# An antibody at the edge of a metal-binding motif

How does an antibody grip a small surface where sulfur, imidazole and charged groups crowd together? Burying polar atoms is costly unless they find partners, and shallow surfaces give hydrophobic side chains little shelter. That was the problem posed by our target, a bacterial heavy metal transport/detoxification protein.

The target: MNQVTFNIEGMHCEACARTIRALLETEPGVKSVDVSFDPGTARILFDPNAANEARLKSRIEKPGYRVVDRAERP

The starting antibody Fv: VH: EVQLVESGGGLVQPKGSLKLSCATSGFTFRDYIMHWVRQAPGKDLEWVARIDSKKYNYATYYAASVKDRITISRDDSQSMLYLEMNSLRSEDTAMYYCVRSTPPSSKILEIFWGQGTTLTVSS VL: EIQMTQTTSSLSASLGDRVTISCRASQDIYGALNWYQQQPDGAVKLLIYYASNLASGVPSRFSGSGSGTDYSLTITNLEQEDIATYFCQQFVLVKPTFGGGTKLEIK

Nothing was tested at the bench: every structure and every effect on binding came from a model. HC and LC mark the antibody's heavy and light chains, each numbered sequentially, and residues without a chain label belong to the target. The starting design, our first running best, could not be placed on the target with confidence.

## HC S101E, HC S105K and LC Y30F

Introducing these swaps left predicted affinity about unchanged. Two charges entered CDR-H3 and a hydroxyl left CDR-L1, but the binding geometry remained uncertain.

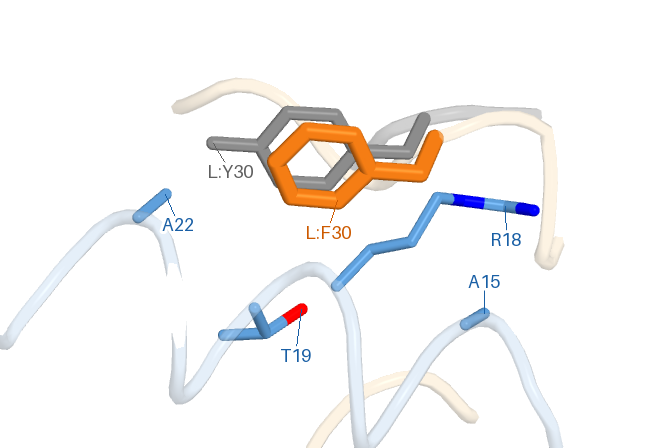
LC Y30F near Ala15, Arg18, Thr19 and Ala22, with the old binder overlaid on the new pose, the old side chain gray, the new orange and target residues blue. Only one of the repeated predictions is pictured each time, with dashes for its possible hydrogen bonds; the discussion ignores those that don't recur across predictions.

## LC Y30R and LC Y50F

This pair weakened predicted binding. CDR-L1 traded a ring for a positive charge and CDR-L2 lost a hydroxyl, with no reliable structure to explain the drop.

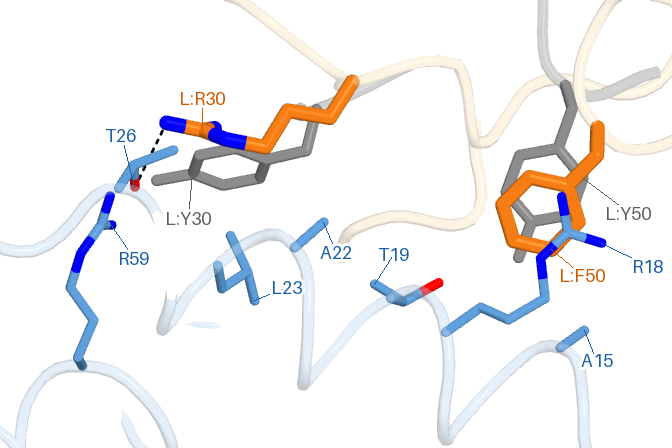
LC Y30R and Y50F with Arg18, Thr19, Ala22 and Arg59.

## HC Y56L, LC Y50K and LC F91S

Under these swaps, computed affinity moved downward. Aromatic rings vanished from CDR-H2, CDR-L2 and CDR-L3, possibly removing useful surface, though placement was still unresolved.

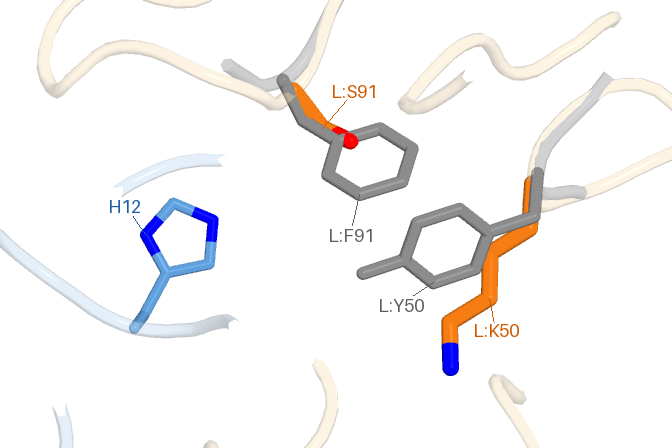
LC F91S and Y50K with His12, the old binder overlaid on the new pose.

## HC I33T, HC D52W and HC S106G

In this variant, modelled binding was weaker than in the running best. CDR-H1 gained polarity, CDR-H2 bulk and CDR-H3 flexibility, but no dependable contacts pointed to a cause.

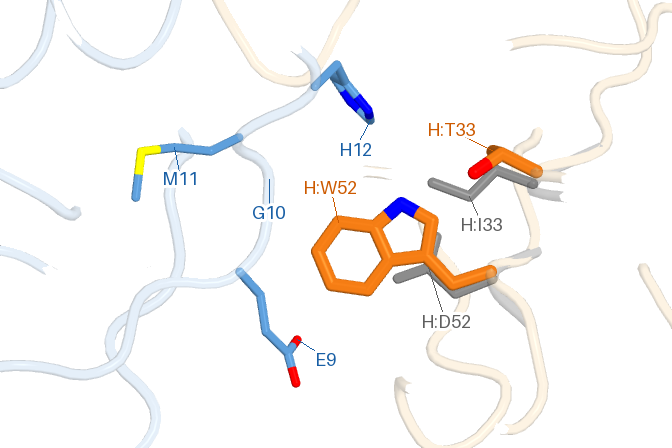
HC D52W and I33T with Glu9, Gly10, Met11 and His12, the old binder overlaid on the new pose.

## HC S106L, LC Y50F and LC F91L

Predicted affinity was compromised by this set. Removing two hydroxyls and shrinking a ring to leucine did not settle the antibody onto its target.

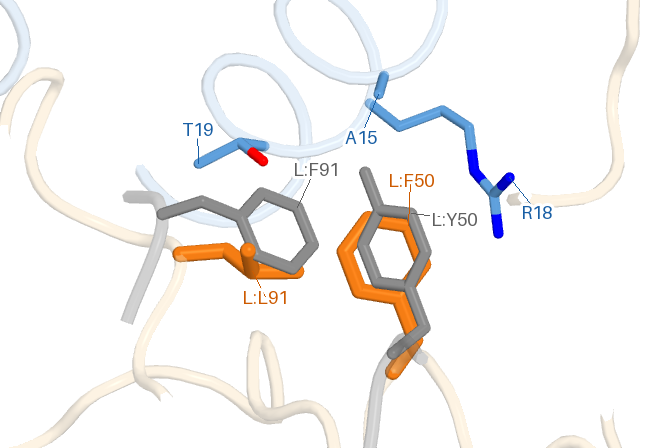
LC Y50F and F91L with Ala15, Arg18 and Thr19.

## LC L93H and LC K95Y

These CDR-L3 swaps brought an increase in predicted binding, and a credible pose appeared. LC His93 rested against Pro63, while LC Tyr95 grazed Pro63 and Gly64. Rings may suit this uncharged stretch of loop, although neither swap was tried alone. This became the running best.

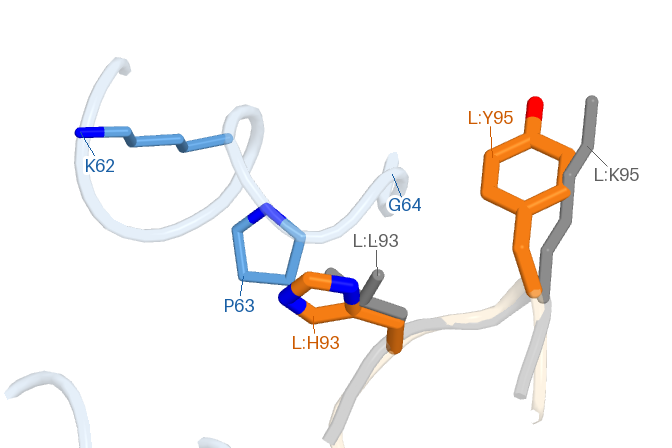
LC L93H and K95Y with Lys62, Pro63 and Gly64.

## HC K55Y, HC Y56V and LC H93L

Introducing this trio sharply decreased predicted affinity, and the pose became uncertain again. HC Lys55 had formed a salt bridge with Asp38, which neutral tyrosine cannot replace. HC Tyr56 had brushed Met11 and Phe37, and LC His93 had met Pro63, so several losses may have added up.

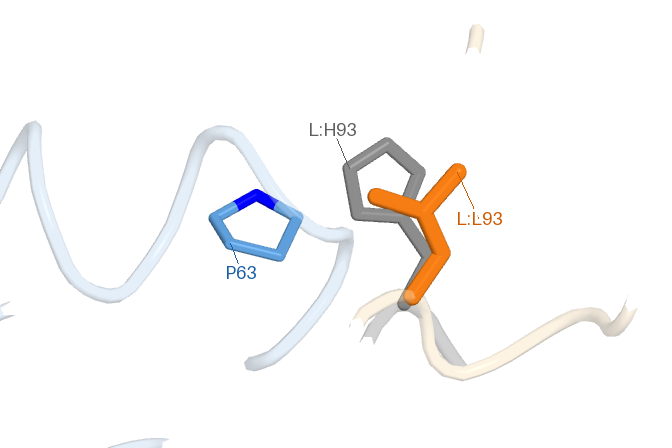
LC H93L with Pro63.

## HC T102P and LC Y30W

These swaps weakened modelled binding and left no trustworthy pose. HC Thr102 had lain against Cys13, and proline would constrain that loop. LC Tyr30 had covered Ala22 and Leu23 while hydrogen-bonding to Arg59, a combination that bulkier tryptophan might not reproduce.

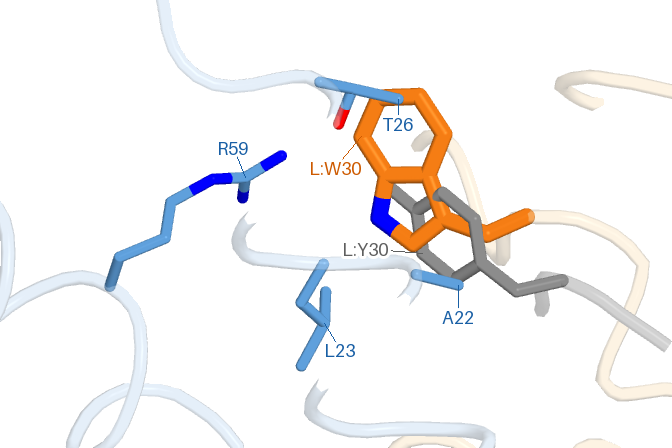
LC Y30W with Ala22, Leu23, Thr26 and Arg59.

## HC P104L, HC S106R and LC Y50F

Here computed affinity moved far downward, and the docking lost definition. HC Pro104 had skimmed His12, Cys13 and Phe37, HC Ser106 had grazed Glu14, and LC Tyr50 had leaned on Ala15 and Arg18. Offering arginine near Glu14 evidently did not offset whatever the combination cost.

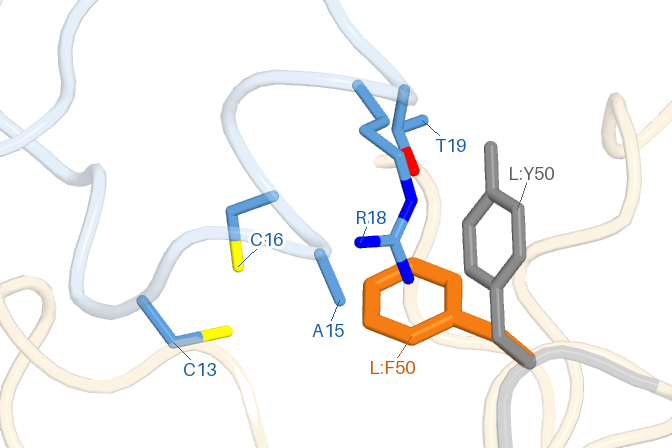
LC Y50F with Ala15, Arg18 and Thr19, the variant overlaid on the earlier design's pose.

## HC P103F and LC Y50I

In this variant, predicted binding was much weaker than in the running best, with no secure placement. HC Pro103 had only brushed His12, but may have shaped CDR-H3. Branched isoleucine also lacked the flat face that LC Tyr50 had laid against Ala15 and Arg18.

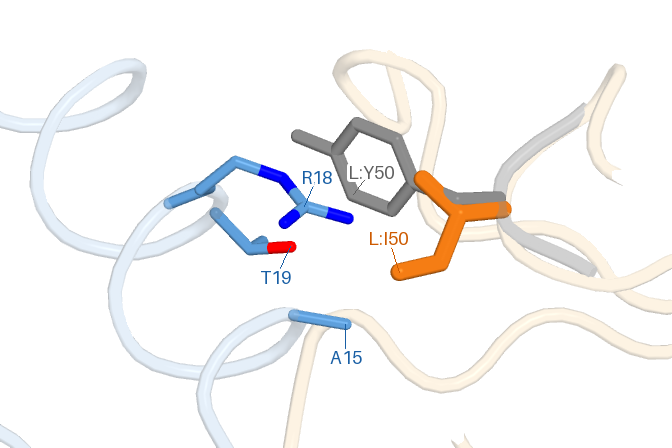
LC Y50I with Ala15, Arg18 and Thr19, the variant overlaid on the earlier design's pose.

## HC Y56E and HC S101D

Expected affinity was badly compromised, as was confidence in the pose. The old side chains had lightly touched Met11 and Phe37, and His12, respectively. Two new carboxylates may have been unwelcome at a site already carrying Glu9, Glu14 and Asp38.

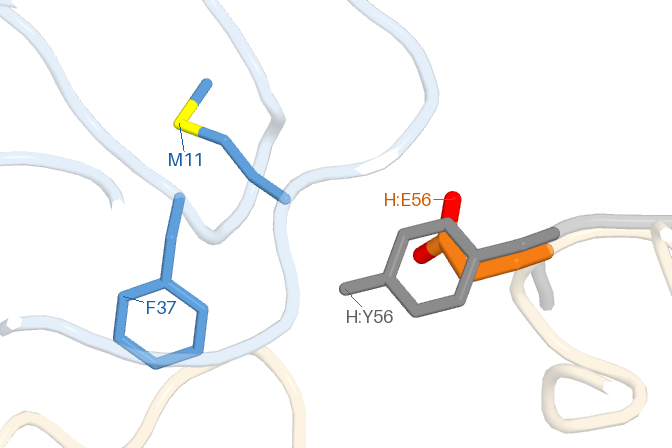
HC Y56E with Met11 and Phe37, the variant overlaid on the earlier design's pose.

## LC Y30F and LC F91G

The predicted change in binding was a decrease, and the pose grew doubtful. Phenylalanine lacked the hydroxyl with which LC Tyr30 probably engaged Arg59, while glycine removed the LC Phe91 ring from Ala15. LC Y30F had earlier been part of a neutral variant, but in a design with no defined interface.

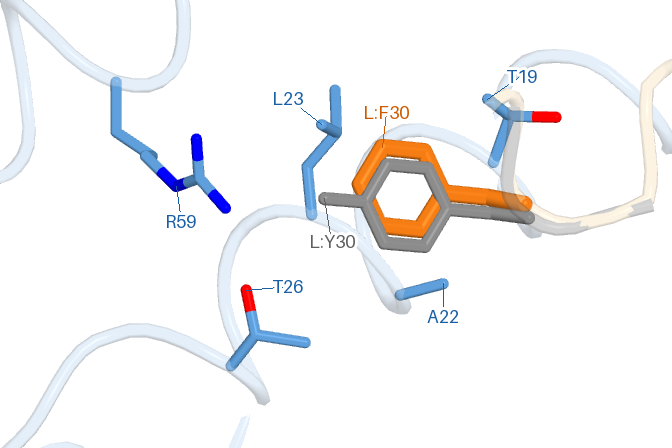
LC Y30F with Ala22, Leu23 and Arg59, the variant overlaid on the earlier design's pose.

## HC S105N and HC L109F

Introducing this CDR-H3 pair decreased modelled affinity and unsettled the complex. HC Ser105 had just reached Phe37, and HC Leu109 had just reached Cys13 and Ala15. Such light contacts explained little, though a rigid ring may have fitted poorly.

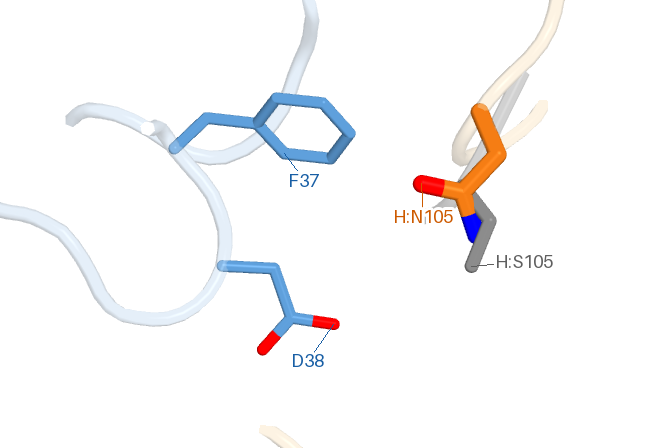
HC S105N with Phe37 and Asp38.

## HC S105K, HC L109M and LC H93A

These swaps greatly strengthened predicted binding. Glancing contacts became firmer, with HC Lys105 against Phe37 and HC Met109 against Ala15, perhaps because long, flexible chains could adapt to the surface. LC Ala93 still met Pro63, so that contact needed no ring. HC Pro104 also settled onto Phe37, while HC Lys107 left Glu14. All three swaps entered the running best.

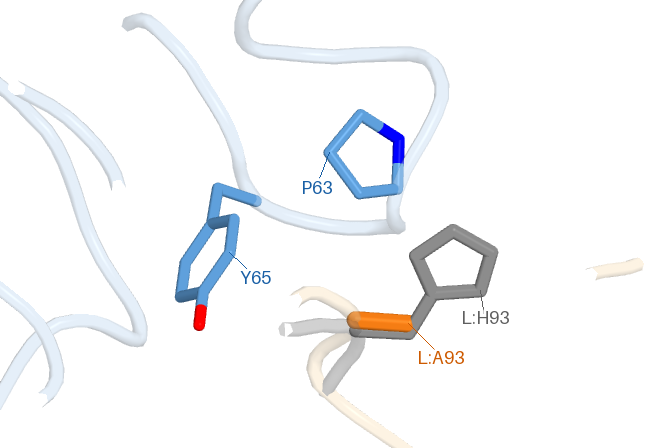
LC H93A with Pro63 and Tyr65.

## HC Y56I, HC S106H and LC F91L

Under these swaps, computed affinity fell steeply, and no convincing pose remained. HC Tyr56 had now been lying against His12, LC Phe91 against Ala15, and HC Ser106 at the fringe of Glu14. Aliphatic chains may have been poor substitutes for the two rings.

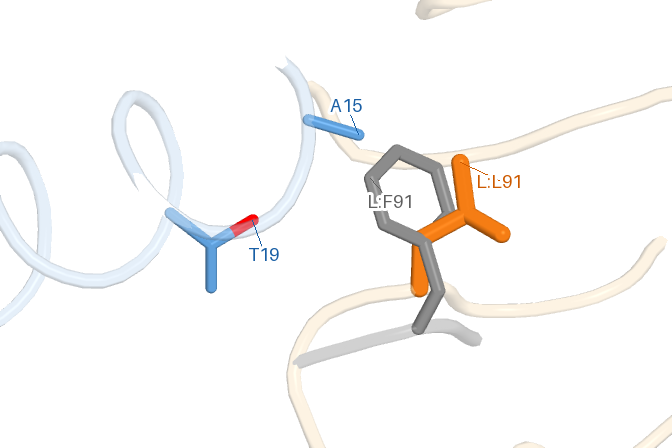
LC F91L with Ala15 and Thr19.

## HC R30S and HC A59L

In this variant, modelled binding was about as strong as in the running best, which stayed in place. Neither arginine nor serine at HC 30 in CDR-H1 engaged the target steadily. HC Leu59 in CDR-H2 newly reached Glu9, but the added contact brought no evident gain.

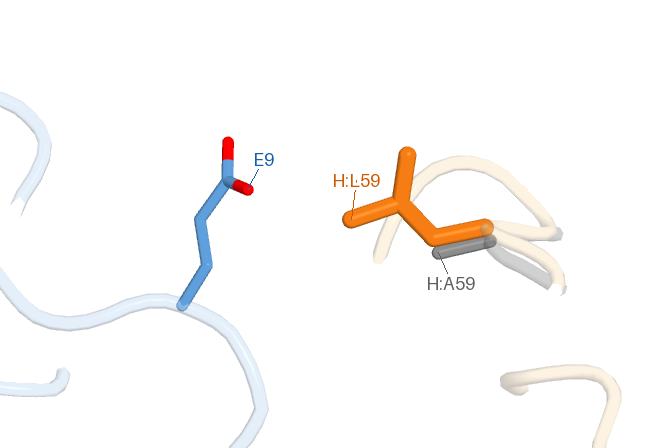
HC A59L with Glu9.

## HC I33V, HC A59L and LC P96F

Predicted affinity was improved, making this the running best. The smaller HC Val33 kept the contact with His12, and HC Leu59 again reached Glu9. Like the proline before it, LC Phe96 made no lasting target contact.

HC Tyr56 gained a hydrogen bond to the Phe37 backbone. Meanwhile HC Asp52 lost its hydrogen bond to His12, HC Lys105 left Phe37, and LC Phe91 left Ala15. Since HC A59L had previously shown no benefit, the other swaps may have helped by reseating the loops.

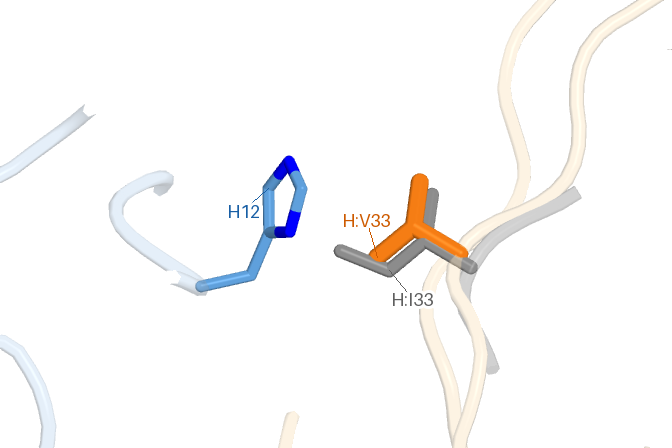
HC I33V with His12.

## HC P104K, HC S106K and LC V92A

This set gave a large decrease in predicted binding. HC Pro104 had made a backbone hydrogen bond with Glu14 and rested on Phe37, whereas lysine met His12 and bonded to the Met11 backbone. HC Lys106 lost touch with Glu14. HC Arg50 gained packing against Gly10, but HC Tyr56 lost both His12 and Phe37, and HC Thr102 lost Cys13. LC Ala92 kept valine's contacts with Thr19 and Tyr65, suggesting that the trouble lay in CDR-H3.

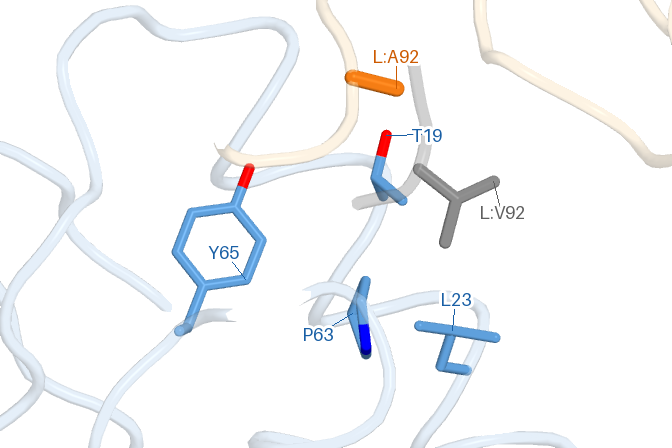
LC V92A with Thr19, Leu23, Pro63 and Tyr65.

## The design we ended with

The overall best came from the HC I33V, HC A59L and LC P96F variant. It also carried HC S105K, HC L109M, LC L93A and LC K95Y. It had a confidently modelled interface and was predicted to bind far better than the start.

Its sequence: VH: EVQLVESGGGLVQPKGSLKLSCATSGFTFRDYVMHWVRQAPGKDLEWVARIDSKKYNYLTYYAASVKDRITISRDDSQSMLYLEMNSLRSEDTAMYYCVRSTPPKSKIMEIFWGQGTTLTVSS VL: EIQMTQTTSSLSASLGDRVTISCRASQDIYGALNWYQQQPDGAVKLLIYYASNLASGVPSRFSGSGSGTDYSLTITNLEQEDIATYFCQQFVAVYFTFGGGTKLEIK

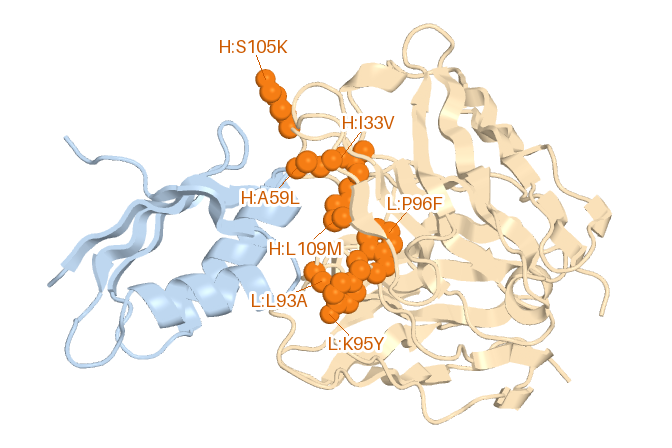
The whole final complex, with the target pale blue, the binder pale orange and side chains that differ from the start as orange spheres.

## What this target wanted

Along the helix, the predictions favored tyrosines that combined packing with hydrogen bonding. LC Tyr30 covered Ala22, Leu23 and Thr26 and bonded to Arg59, while LC Tyr50 lay on Ala15 and Arg18 and bonded to Thr19. Small LC Ala32 also fitted against Thr19. At the loop from Pro63 to Tyr65, they favored compact nonpolar residues at LC 92 to 94, with hydrogen bonds supplied by the backbone.

Around the metal-binding motif, they favored HC Val33 and HC Tyr56 against His12, HC Thr102 on Cys13, rigid HC Pro104 between Glu14 and Phe37, and flexible HC Met109 on Ala15. Positive charge suited HC Lys55 opposite Asp38, and HC Arg50 reached the Gly10 backbone.

They disfavored variants that removed the rings at HC 56 or LC 91, replaced LC Tyr50, or altered HC Pro103, Pro104 or Ser106. Because swaps always came in groups, those warnings applied to combinations, and no single position's share was established.